# Substitutions in a minibinder against the Htaa protein

Target, the Htaa protein: MQLAVSKQDFGGDNRSWLGSAHGVEGARTVTLDGTKFAAFKKNGTIPSGIPLKEADGKFEPVTDNGDKLAGFLLTAQEFKESAGDVVAPMLERGRVRVSRLPSGAHDVTALTTPNPLFVLVKKGSGR

Starting binder: DSEEIDERLYRLYKRLSYLFNRLLARLLRVRAQGGDPEEKRIIKRLIAIVHDMQQAVYDEFERRNN

The two are predicted to dock like this:
Amino acid sequence: MQLAVSKQDFGGDNRSWLGSAHGVEGARTVTLDGTKFAAFKKNGTIPSGIPLKEADGKFEPVTDNGDKLAGFLLTAQEFKESAGDVVAPMLERGRVRVSRLPSGAHDVTALTTPNPLFVLVKKGSGR
Amino acid sequence: DSEEIDERLYRLYKRLSYLFNRLLARLLRVRAQGGDPEEKRIIKRLIAIVHDMQQAVYDEFERRNN
């Protein structure tokens, strides 16, 4: 018996938000503050594409228009309940399809101070 | 049938995602260890190819379901 496939079945592996591979080679290894990602956790995993800011040497989700975008989580990450911090690759520059970012991601096109290293592509723009 | 095609697209995407993640992990390890520039060049090229394939698969899935 086969079940119908949906966009939700791509889960955390859905990297469709990444518009180009150019920035991937320069990805930065960063420490995520594991206490800050509860809103994105599903089945013990957080998805790629979460917009990140730096706070106290660690990285956590962008949640406010005043935040400074540092990058985007490049791979899905597994959280164990007892682990506070997670080491993960962060995209620091490139092309991002913002309509394909994971559910709950902050609208990074609304940031007061944009990050010039990213080209943020909205659905339908540049057609 | 239509559901079988979508399942095959999903499975292909997942396999490409696995490969992308392994290539990325290798690239970051080689970069951190001061590794062979030729190996880094090859891995970067492979990551770009895999990413293009993933986008094509996702776009086809989206086209069929929208």

Every structure here was predicted, and every binding outcome was computed from those models rather than measured.

## Step 1: Y10->V and L27->F

Predicted affinity increased greatly with Y10->V and L27->F, both in binder helix 1. The smaller V10 still touched target D9 and F10, but gave up target V5 and a hydrogen bond to the D9 backbone. Binder K14 took over that bond and reached target F10, while binder D6 met V5, suggesting that removing the tyrosine made room for its neighbours. F27 lay against target E25, as leucine had. Both substitutions entered the parent sequence, their separate effects unknown.

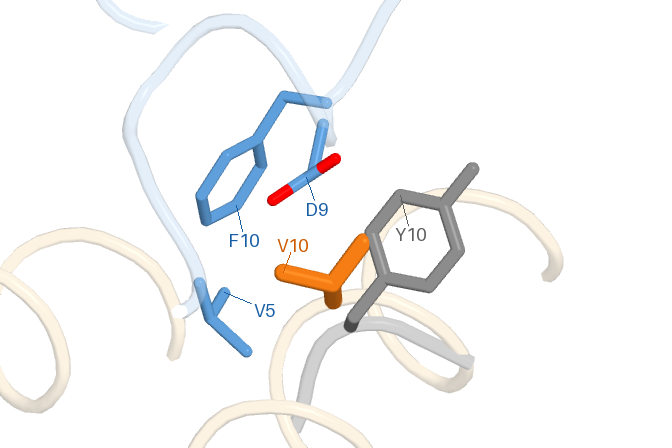
Binder Y10->V, with the old side chain gray, the new one orange, and target V5, D9 and F10 blue. The close-ups each come from a single predicted structure, whose polar contacts are dashed; some don't hold up in repeat predictions, and the text doesn't count them.

## Step 2: E7->R, K44->F and Q55->E

Together, E7->R, K44->F and Q55->E were expected to enhance affinity. In binder helix 2, F44 exchanged lysine's salt bridge with target E25 for broader packing across A21, V24 and E25. E55 formed a salt bridge with target R97, which glutamine had only grazed. In helix 1, R7 kept the contact with target V5. Either the nonpolar packing or the new charge pair could explain the gain, and all three substitutions were carried forward.

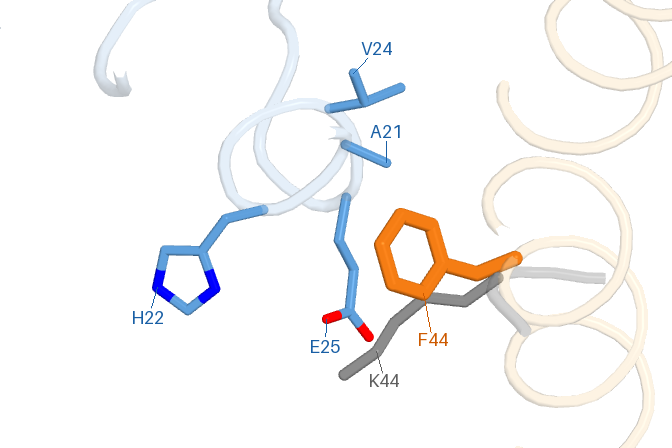
Binder K44->F beside target A21, H22, V24 and E25.

## Step 3: S17->A, F27->H and L28->Y

The modelled interaction became much weaker with S17->A, F27->H and L28->Y in helix 1. A17 lost serine's hydrogen bond to the target D13 backbone, although its own backbone bonded to target R15. H27 replaced packing against target E25 with a backbone hydrogen bond, and Y28 reached target P89. Farther away, binder E62 lost its salt bridge to target K7. No single cause stood out, and the parent sequence was retained.

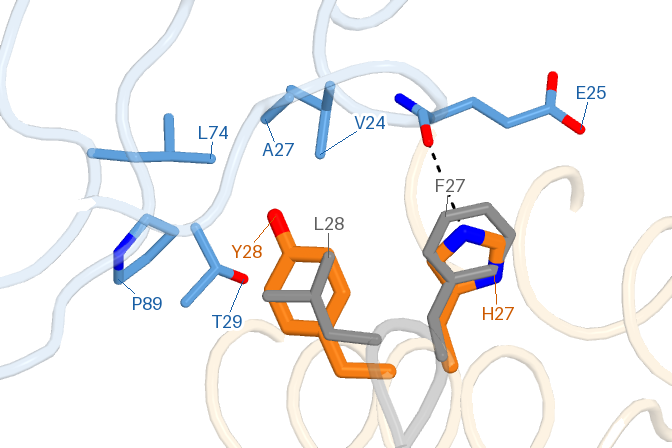
Binder L28->Y and F27->H near target E25, A27, T29 and P89.

## Step 4: R31->W and F44->Y

R31->W and F44->Y were predicted to be harmful and were dropped. In helix 1, R31 had hydrogen-bonded to the backbone of target E25 and A27, whereas tryptophan found no lasting contact. Y44 preserved the ring's packing and added a bond to the target A21 backbone, so the missing arginine seemed the likelier cause.

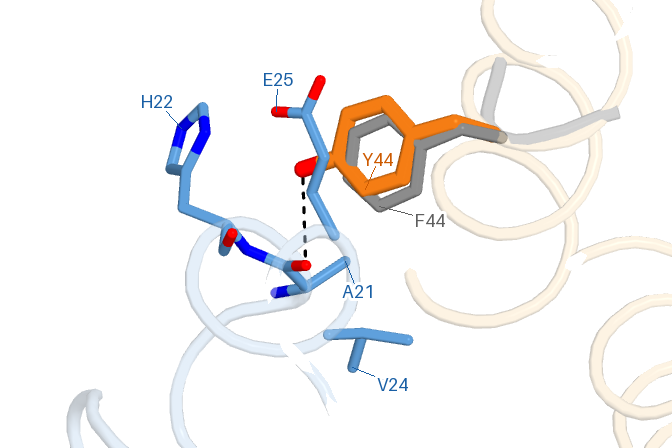
Binder F44->Y with target A21, H22, V24 and E25.

## Step 5: D6->T, Y13->P and L24->M

Predicted affinity fell sharply with D6->T, Y13->P and L24->M in helix 1. P13 still touched target F10 but lost tyrosine's contact with N14 and its bonds to the R15 and S16 backbone. Proline also lacks the amide hydrogen a helix needs, which may explain why neighbouring binder K14 lost its contacts. T6 drew back from target V5, while M24 added target V24. None was kept.

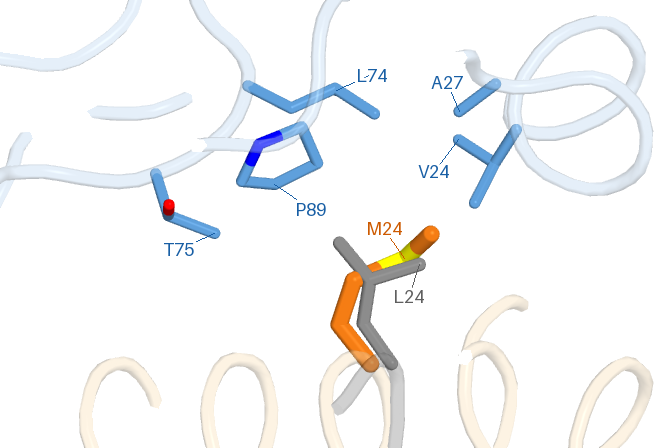
Binder L24->M among target V24, L74, T75 and P89.

## Step 6: D6->H, F20->Y and E55->D

The combination of D6->H, F20->Y and E55->D was expected to reduce affinity and was set aside. H6 still met target V5, and D55 still paired with target R97. Y20, in helix 1, kept target R15 but lost V24, and binder H51 lost its bond to the target L18 backbone. The added hydroxyl may have fitted poorly, though its effect was not isolated.

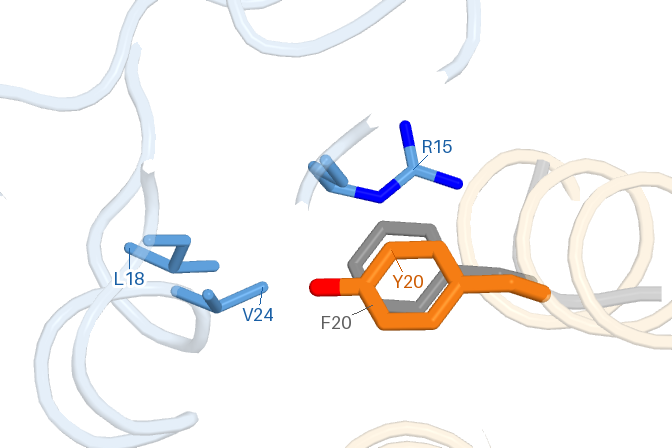
Binder F20->Y near target R15, L18 and V24.

## Step 7: D6->T and Q54->E

D6->T and Q54->E left predicted affinity about the same. T6 stayed against target V5, and E54 in helix 2 gained a salt bridge with target R15. Meanwhile, binder N21 lost a hydrogen bond to target D13, perhaps offsetting the new charge pair. The parent sequence stood.

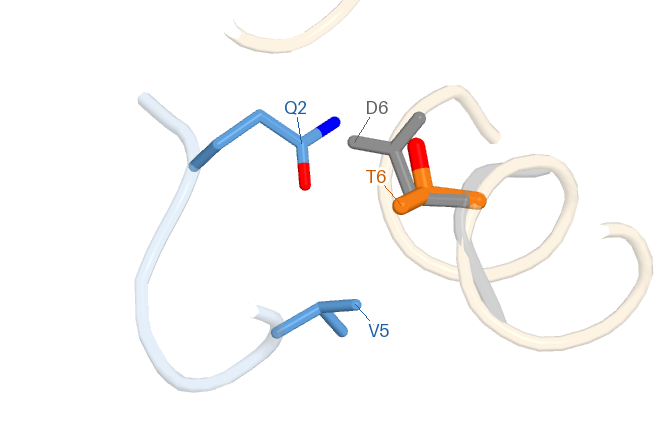
Binder D6->T beside target Q2 and V5.

## Step 8: E3->I, N21->R and R31->K

The helix 1 substitutions E3->I, N21->R and R31->K were predicted to be harmless, without clear benefit. I3 reached target Q2, and R21 traded asparagine's hydrogen bonds for a salt bridge with target D13 and a bond to the A76 backbone. K31 preserved the bonds to target E25 and A27, as suits another long, positive donor. None was adopted.

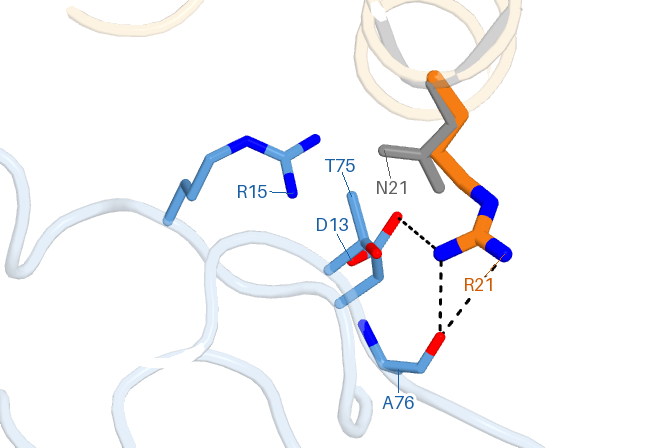
Binder N21->R with target D13, R15, T75 and A76.

## Step 9: F20->M and E55->K

With F20->M and E55->K, the modelled interaction weakened greatly. M20 lost the ring's packing against target R15 and V24. K55 put a positive charge beside target R97, turning a salt bridge into a probable repulsion. Binder H51 again lost its bond to target L18. Both substitutions could have contributed, and both were discarded.

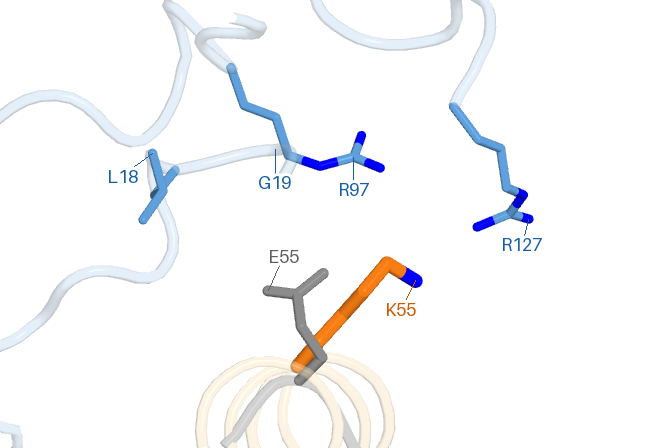
Binder E55->K near target L18, G19, R97 and R127.

## Step 10: D6->S, R8->M and S17->A

Predicted affinity hardly moved with D6->S, R8->M and S17->A in helix 1, so the parent sequence remained. S6 only brushed target V5, and binder position 8 stayed out of contact. A17 again swapped the bond to target D13 for a backbone bond to R15. This tolerance pointed to binder position 27 or 28 as the likelier problem in step 3.

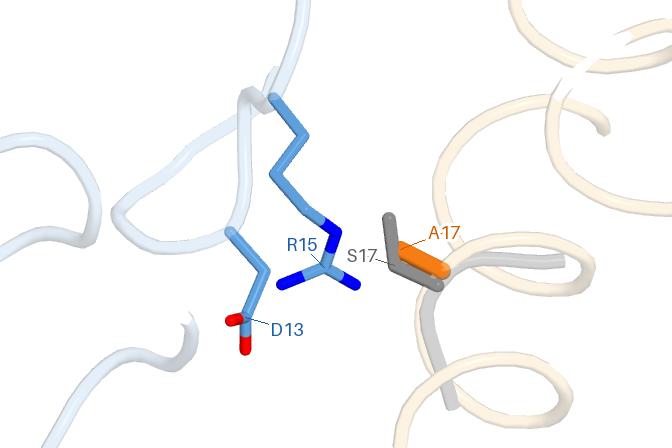
Binder S17->A beside target D13 and R15.

## Step 11: V10->Y and H51->Q

V10->Y and H51->Q were predicted to be very harmful. The restored tyrosine reclaimed target V5 and the D9 backbone, while binder K14 lost its contacts, reversing the rearrangement of step 1. In helix 2, Q51 kept the bond to target L18 and added one to R15, but lost histidine's packing against S20. Either change could have mattered, and neither was retained.

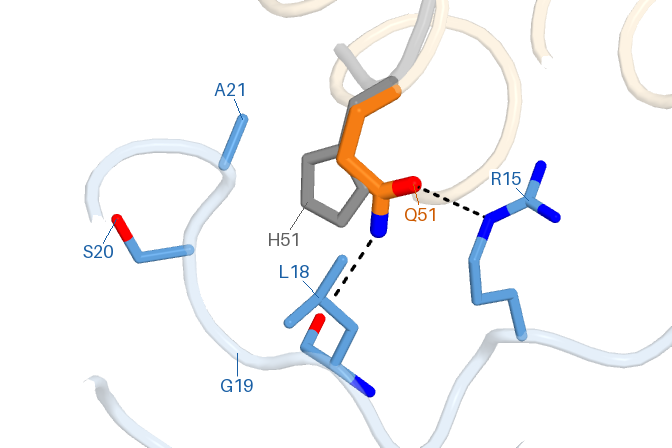
Binder H51->Q among target R15, L18, S20 and A21.

## Step 12: R29->Q and A48->I

The modelled interaction was essentially unchanged by R29->Q and A48->I. Binder position 29, in helix 1, made no stable contact with either side chain. The larger I48 in helix 2 reached target A21 and H22, while binder F20 slipped off target V24. The added packing brought no evident advantage, and the pair was not adopted.

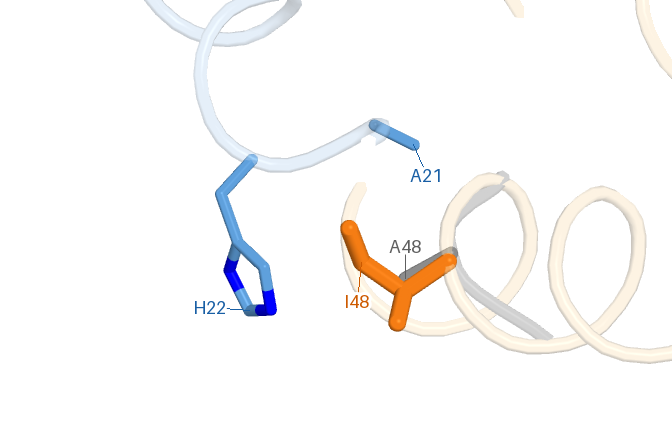
Binder A48->I next to target A21 and H22.

## Step 13: D6->W, R7->I and F44->H

Predicted affinity decreased with D6->W, R7->I and F44->H. W6 still touched target V5, but I7 did not. The more polar H44 bonded to the target A21 backbone and lost packing against A21 and V24, consistent with that patch preferring a nonpolar ring. However, binder E62 also lost its salt bridges to target K7 and R100. The parent sequence was kept.

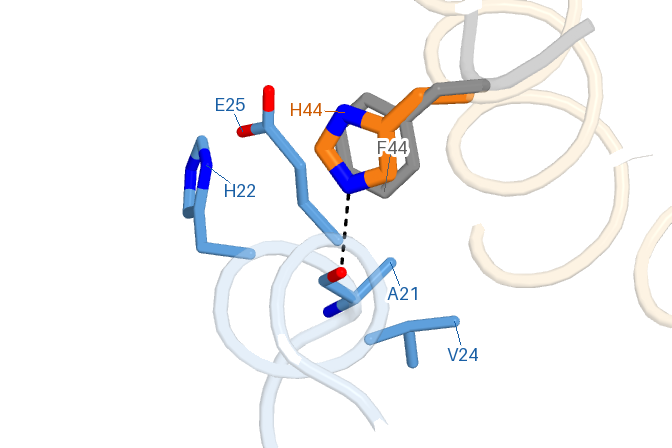
Binder F44->H with target A21, H22, V24 and E25.

## Step 14: K14->E, L28->M and F44->W

K14->E, L28->M and F44->W were expected to reduce affinity. M28 gained packing against target A27, R28, T29 and P89, and W44 extended to target H22. E14, however, lost lysine's contact with target F10 and its bond to the D9 backbone. Glutamate cannot donate that bond and may be repelled by D9, plausibly outweighing the extra packing. All three were dropped.

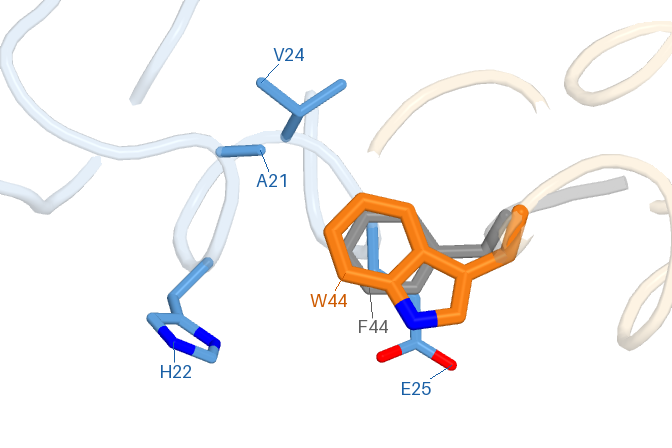
Binder F44->W beside target A21, H22, V24 and E25.

## Step 15: S17->A, R31->L and I47->V

The modelled interaction got weaker with S17->A, R31->L and I47->V, and none was carried forward. Leucine could not make arginine's bonds to the backbone of target E25 and A27. A17 lost its bond to target D13, a loss tolerated earlier, and V47 in helix 2 only grazed target V24, as isoleucine had. As in step 4, binder position 31 was the probable cause.

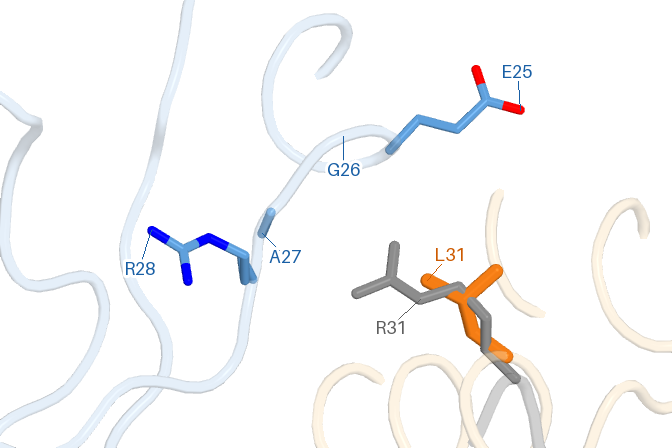
Binder R31->L near target E25, G26, A27 and R28.

## Step 16: V10->K, S17->A and E55->M

Taken together, V10->K, S17->A and E55->M were predicted to be harmful. Uncharged M55 could not form the salt bridge with target R97. K10 kept target F10 but lost D9, and binder K14 lost its hold on both. A17 rested against target D13 without a hydrogen bond. Binder positions 10 and 55 were both plausible causes, and the parent sequence stayed.

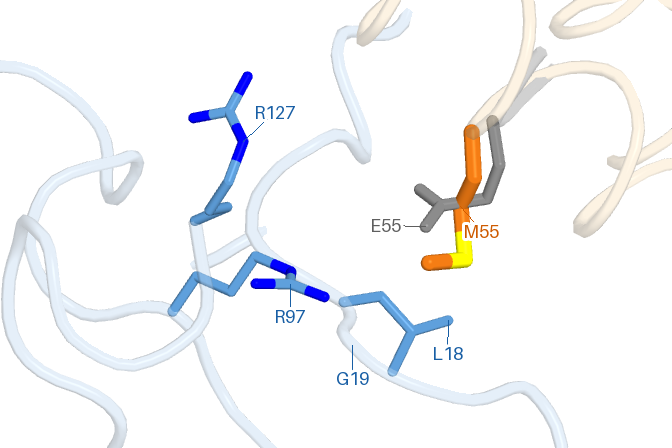
Binder E55->M with target L18, G19, R97 and R127.

## Step 17: R31->K and E55->D

R31->K and E55->D had little effect on predicted affinity and were not adopted. K31 maintained the bonds to target E25 and A27, and D55 the salt bridge with target R97. Chemistry apparently mattered more than exact length at these positions, which made D55 a less likely cause in step 6.

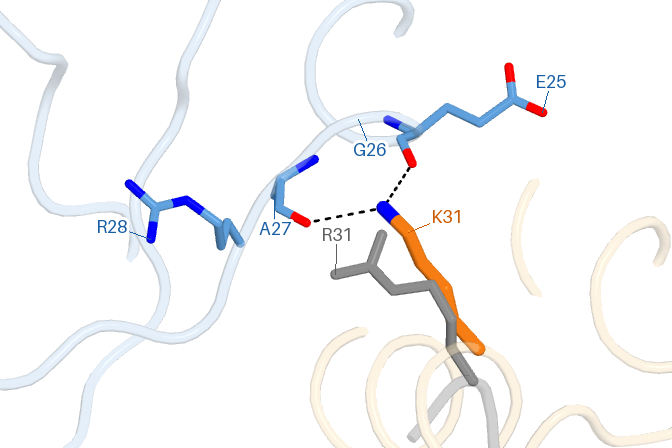
Binder R31->K beside target E25, G26, A27 and R28.

## The resulting design

The best design was the parent sequence from step 2, carrying E7->R, Y10->V, L27->F, K44->F and Q55->E. Its predicted affinity was far above that of the start, and its interface was modelled with confidence.

Final binder: DSEEIDRRLVRLYKRLSYLFNRLLARFLRVRAQGGDPEEKRIIFRLIAIVHDMQEAVYDEFERRNN

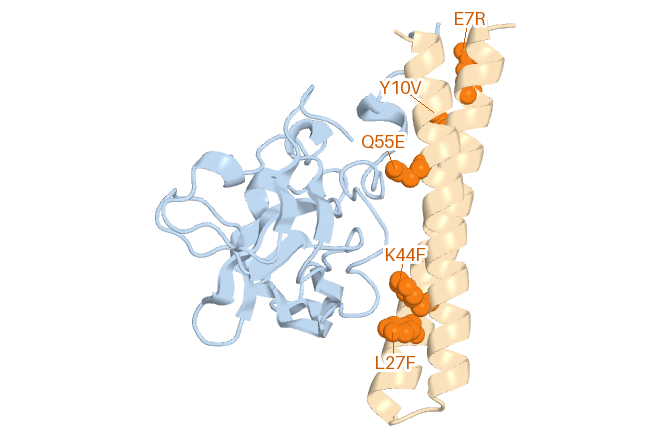
The whole final complex, with the target pale blue, the binder pale orange and side chains that differ from the start as orange spheres.

## What this target wants from a binder

In binder helix 1, the predictions favored compact V10 with K14 against target D9 and F10, aromatic Y13, F20 and F27, and arginine or lysine at position 31 for the backbone of target E25 and A27. In helix 2, they favored F44 over target A21 and V24, H51 beside target L18 and S20, and an acid at position 55 facing target R97. Binder Y58, F61 and E62 supplied further packing and salt bridges but were never varied.

Because substitutions came in groups, these preferences remain inferences. The predictions argued against proline at binder position 13, an acid at 14, a hydrophobic residue at 31, and a positive or nonpolar residue at 55. Extra contacts from binder positions 3, 48 and 54 brought no clear predicted gain.